Client: The target is a bacterial dual specificity protein phosphatase family protein.

Target sequence: MITGFEWIIKSRLAASAMPGLMGPIEDDVDFFGSIGIITVVTLTEKPVSPSLERFGFKSIHYPIPDMGAPRLDETLRLCNALIHDMDNGKPVLVHCKGGLGRTGTIICAVLICRGKSAEQALAEIRKVNKMYVQSAQQEQFLRDFEDYFRNSLQPVHKTSSNLIGTMLQHSR

Starting binder: MDDDEREQERIVRALARLAEREGDREFKRVLMTLIAELLRAFREARAQGQPTMTQREALALFARVRRRWYALEQ

Consultant: All structures and binding effects here are computed predictions, not measurements.

Client: What do L72F and E73D do? In the binder's terminal loop, Leu72 packs against the target's Met18 and Lys97, while Glu73 grazes its Lys46.

Consultant: The predicted effect is positive, making this the best design so far. Phe72 adds the target's Thr44 to its packing, though a backbone hydrogen bond to Lys97 goes. Asp73 forms a salt bridge with Lys97 and, like binder Gln74, a backbone hydrogen bond to Lys46. Either mutation could be responsible.

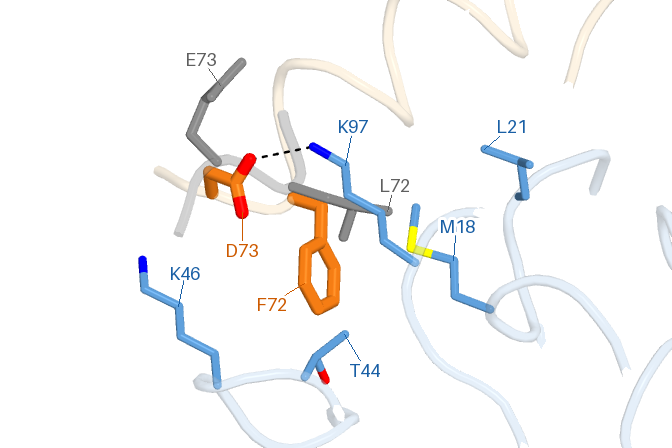
L72F and E73D near the target's Met18, Thr44, Lys46 and Lys97, with old side chains gray, new ones orange and target residues blue. The close-ups each come from a single predicted structure, whose polar contacts are dashed; the text goes by what most predictions agree on, which may be fewer bonds.

Client: And F72H, replacing the ring that rests on the target's Met18, Thr44 and Lys97?

Consultant: That has a negative predicted effect, and no reliable pose emerges. Histidine is smaller and more polar, so it probably suits these nonpolar contacts less well. Phe72 stays.

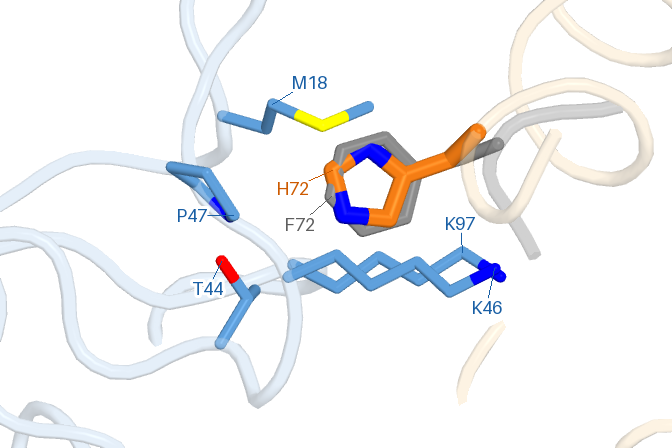
F72H beside the target's Met18, Thr44 and Lys97.

Client: Ala36, in the binder's second helix, makes no consistent target contact. How does A36R fare?

Consultant: The predicted effect is neutral. Arginine finds no lasting partner either, so Ala36 remains.

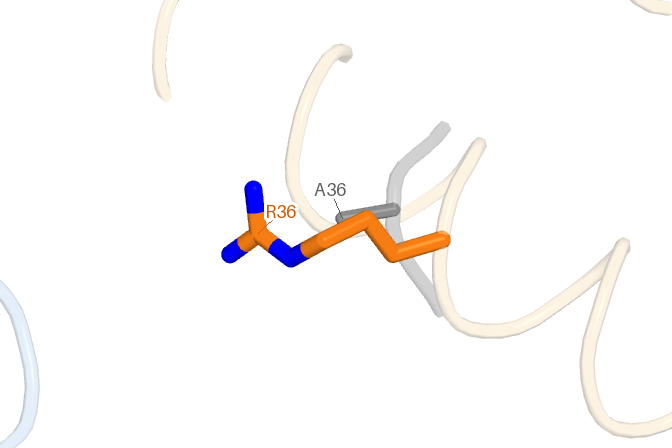
A36R, with no target residue near enough to draw.

Client: What about A41I with L61V? Ala41 in the second helix brushes the target's Met1, and Leu61 in the third packs against its Met22.

Consultant: Together they have no appreciable predicted effect and are not kept. Ile41 packs against Met1 and Val61 still reaches Met22, but a small gain and loss could be cancelling.

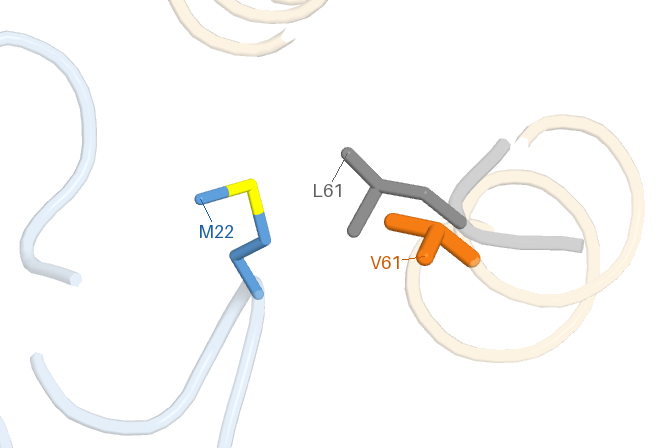
L61V next to the target's Met22.

Client: Does F72W change the picture where Phe72 meets the target's Met18, Thr44 and Lys97?

Consultant: The predicted effect is negligible. Tryptophan keeps those contacts and reaches the target's Val48, suggesting room for a larger ring but no reward for it. Phe72 is retained.

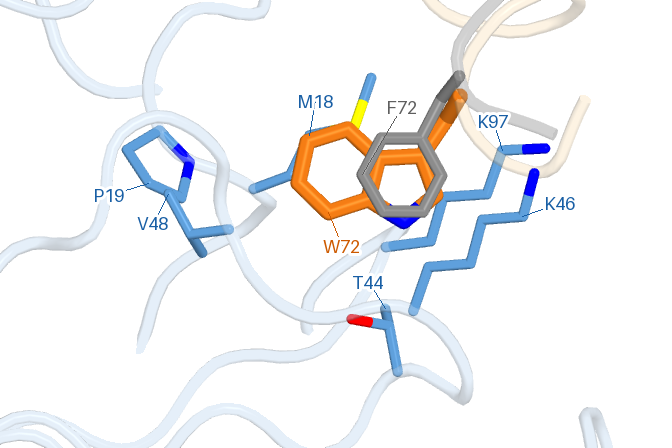
F72W among the target's Met18, Thr44, Val48 and Lys97.

Client: Take E26S, E37S and R68D together. In the second helix, Glu26 and Glu37 hydrogen-bond to the target's backbone at Gly98 and Gly4 respectively, with Glu26 near its like-charged Asp66. In the third, Arg68 lies against the target's Leu21 and bonds to its Gly23 backbone.

Consultant: The predicted effect is strongly negative, with no dependable pose, and all are dropped. Aspartate cannot donate arginine's hydrogen bonds to backbone carbonyls, which may matter, but the blame cannot be assigned to one mutation.

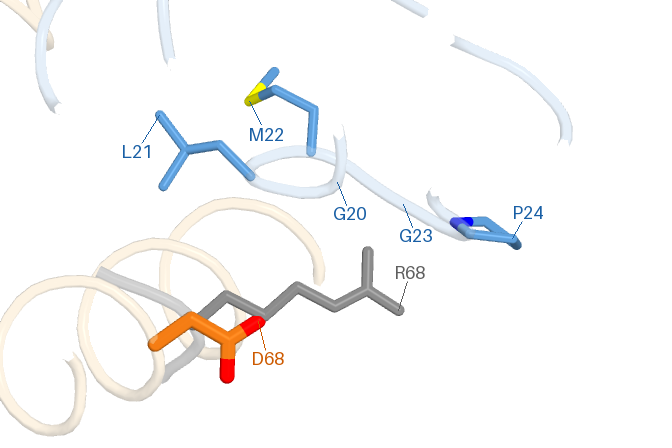
R68D by the target's Gly20, Leu21 and Gly23.

Client: How about E26S, A36R and Q74E? Glu26 sits by the target's Asp66 and Gly98, Ala36 has no steady partner, and terminal Gln74 makes a backbone hydrogen bond to the target's Lys46.

Consultant: This design has a positive predicted effect and becomes the best so far. Glu74 forms a salt bridge with the target's Arg102, packs against Thr44 and Lys97, and bonds to the backbone of Glu45 despite their like charges. Ser26 removes a likely repulsion from Asp66, and Arg36 now hydrogen-bonds to the target's Asn129.

Elsewhere, binder Met32, Thr33 and Arg40 engage the target's Met131, Asn129 and Glu6 respectively, while Asp73 loses its salt bridge. Better charge matching is a plausible reason, though no single mutation can be credited.

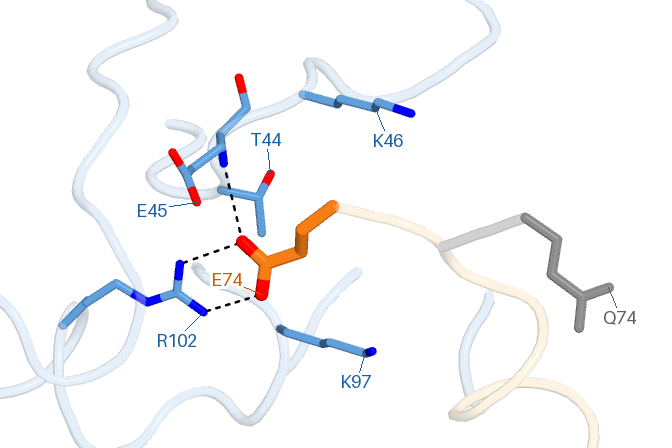
Q74E near the target's Thr44, Glu45, Lys97 and Arg102, with the old binder laid onto the new pose.

Client: What happens with L34I and E74Y? Leu34, in the second helix, skims the target's Thr3, and Glu74 pairs with its Arg102.

Consultant: A large negative effect is predicted, with no trustworthy pose, so neither is kept. Tyrosine cannot make the salt bridge, though branched isoleucine might also disturb the helix.

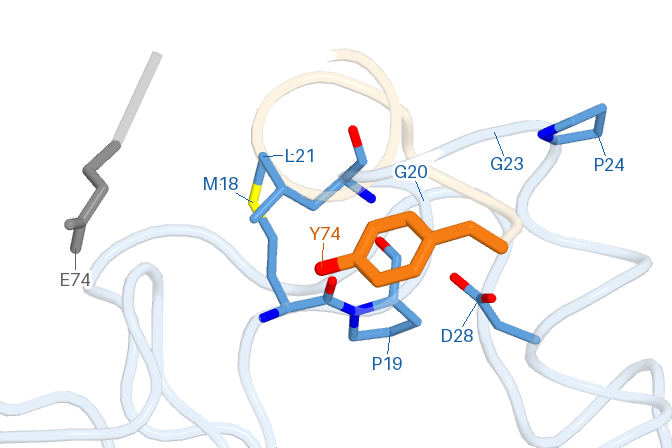
E74Y near the target's Met18, Gly20 and Leu21, with the variant laid onto the earlier design's pose.

Client: And E37D, shortening the side chain that hydrogen-bonds to the target's Gly4 backbone?

Consultant: The predicted effect is strongly positive, and this is now the best design so far. Asp37 keeps the bond, and binder Arg36 gains packing against the target's Asn129. A shorter acid may let the helix sit closer. The contacts hardly explain so large a gain, especially as Asp37 lies near the target's negative Glu6.

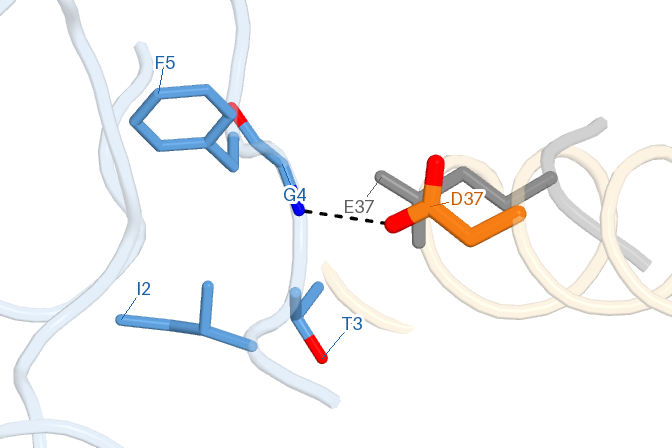
E37D beside the target's Ile2, Thr3, Gly4 and Phe5.

Client: What of F72D with E74Q? Phe72 rests on the target's Met18 and Lys97, and Glu74 engages its Thr44, Glu45, Lys97 and Arg102.

Consultant: Their predicted effect is strongly negative, so both are discarded. Asp72 only grazes the target's Lys46, Gln74 has no steady contact, and binder Asp73 and Arg36 lose contacts too. Removing both ring and terminal side-chain charge apparently releases the tail.

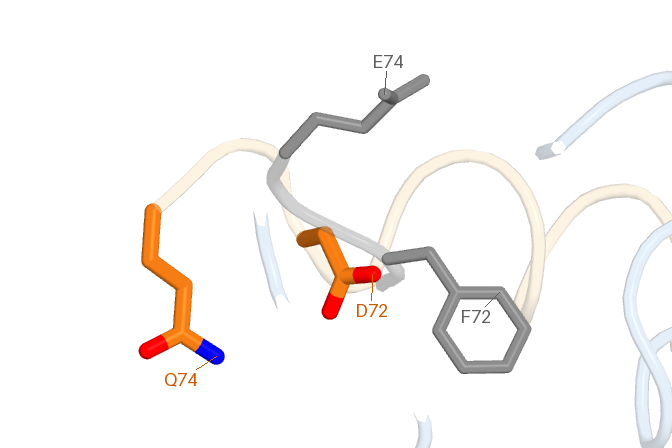
E74Q and F72D, with the old binder laid onto the new pose and no target residue near enough to draw.

Client: Consider S26N, D73W and E74R. Ser26 lightly touches the target's Asp66 and Met67, Asp73 has a backbone hydrogen bond to its Lys46, and Glu74 pairs with its Arg102.

Consultant: Here the prediction is a large negative effect, and none carries forward. Asn26 stays peripheral, Trp73 trades the hydrogen bond for packing on Lys46, and Arg74 pairs with Asp66 instead. That new salt bridge seems a poor substitute for glutamate's network, though the other mutations may contribute.

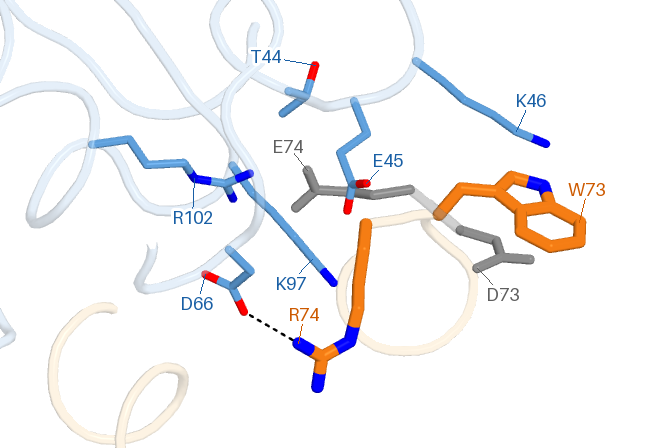
E74R and D73W around the target's Lys46, Asp66, Lys97 and Arg102.

Client: Thr33, in the second helix, hydrogen-bonds to the target's Asn129. What does T33Y do?

Consultant: Its predicted effect is strongly negative, so Thr33 stays. Tyrosine packs against the target's Gly4 and Asn129, but the hydrogen bond disappears, as does binder Arg36's packing on Asn129. The ring is probably too bulky here.

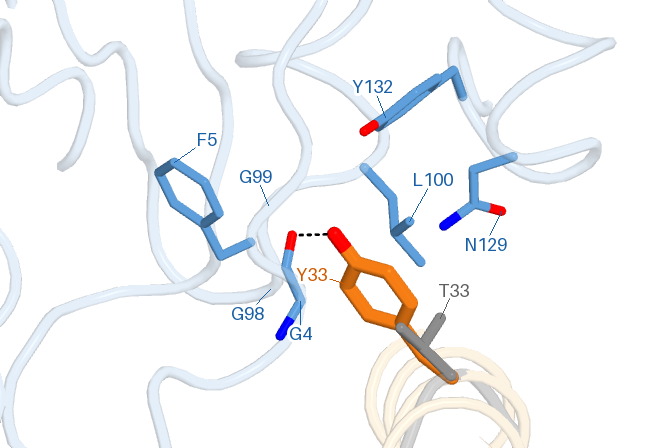
T33Y near the target's Gly4, Phe5 and Asn129.

Client: And D37Q with R68Y? Asp37 bonds to the target's Gly4 backbone, while Arg68 bonds to its Gly20 and Gly23 backbone and lies against Leu21.

Consultant: The pair is set aside, with a strongly negative predicted effect. Gln37 bonds to the target's backbone at Ile2 and Gly4. Tyr68 packs on Met18, Gly20 and Leu21 and bonds to the Pro19 backbone, while binder Arg64 takes over Arg68's hydrogen bonds. However, binder Arg36 loses the target's Val128 and Asn129. The new contacts may come at the price of a poorer overall fit.

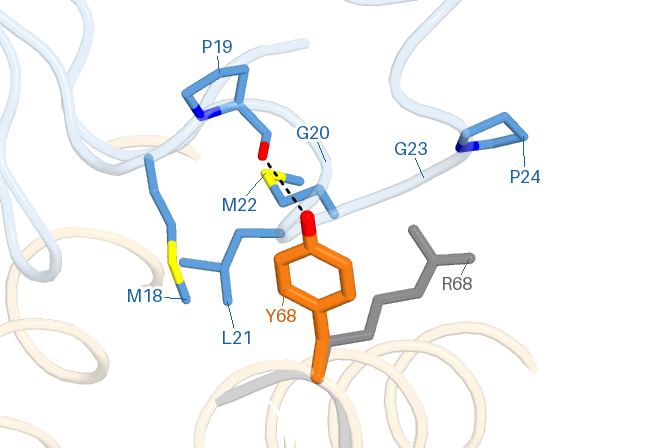
R68Y along the target's Met18, Pro19, Gly20, Leu21 and Gly23.

Client: Leu34 now packs against the target's Met22. How does L34M compare?

Consultant: The predicted effect is essentially nil. Methionine makes the same contact, so either hydrophobic side chain seems adequate, and Leu34 remains.

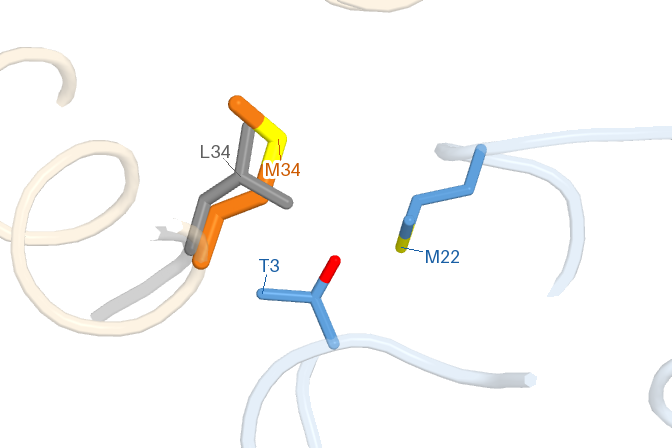
L34M near the target's Thr3 and Met22.

Client: What about D37S, at the residue bonded to the target's Gly4 backbone and close to its Glu6?

Consultant: The predicted effect is negative, and large, so Asp37 stays. Serine keeps the hydrogen bond and removes the like-charge pairing, so the contacts do not explain the loss. A short carboxylate may simply hold the backbone better than a hydroxyl.

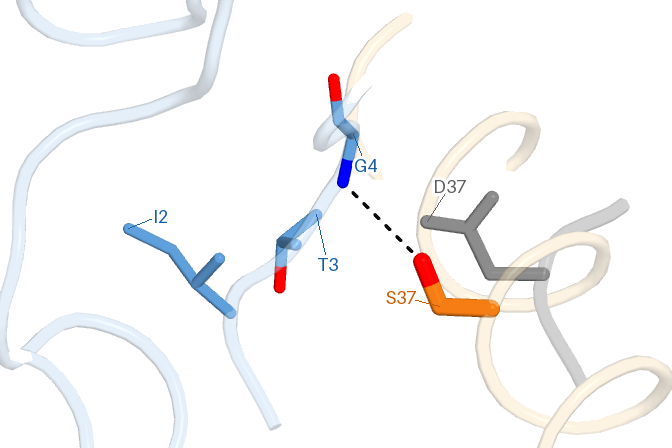
D37S beside the target's Ile2, Thr3 and Gly4.

Client: And V30S with E74D? Val30, in the second helix, packs against the target's Gly98, and Glu74 reaches its Thr44, Glu45, Lys97 and Arg102.

Consultant: They have a negative predicted effect and are not adopted. Ser30 makes only glancing contacts. Asp74 keeps the Arg102 salt bridge but no longer packs on Lys97, and binder Leu34 and Leu61 come off the target's Met22. Lost packing probably outweighs small gains elsewhere, and either mutation could cause it.

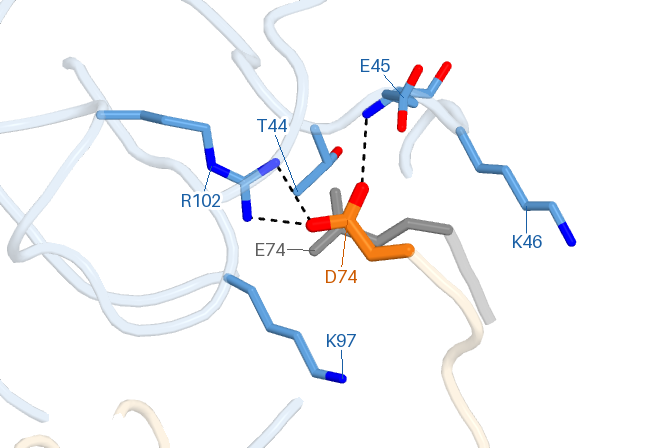
E74D among the target's Thr44, Glu45, Lys97 and Arg102.

Client: Which design is best overall, and what does this target want?

Consultant: It carries E26S, A36R, E37D, L72F, E73D and Q74E. Its modelled interface is confident, and its predicted binding is far better than the starting binder's.

Final binder: MDDDEREQERIVRALARLAEREGDRSFKRVLMTLIRDLLRAFREARAQGQPTMTQREALALFARVRRRWYAFDE

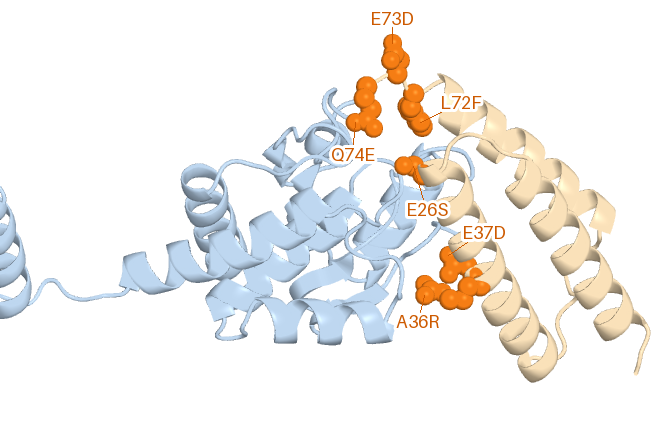
The final complex, with the target pale blue, the binder pale orange and side chains that differ from the start as orange spheres.

Consultant: In the second helix, the predictions favor a short acid, Asp37, against the target's Gly4 backbone and a small polar Thr33 at its Asn129. Binder Arg36 and Arg40 pair with the target's Glu6, although Arg36 alone brought no gain.

The target's Leu21 and Met22 are covered by hydrophobic binder residues Leu34, Leu61, Val65 and Trp69, while Arg68 bonds to the surrounding backbone. That arginine looks worth keeping, though it was never changed alone. In the tail, the predictions favor phenylalanine or tryptophan at 72, against the target's Met18 and Lys97, and glutamate at 74, reaching its Arg102.

They disfavor tyrosine at 33, serine at 37 and histidine at 72, and every combination that replaced Glu74 or Arg68 fared worse. Extra contacts alone are no sign of better predicted binding.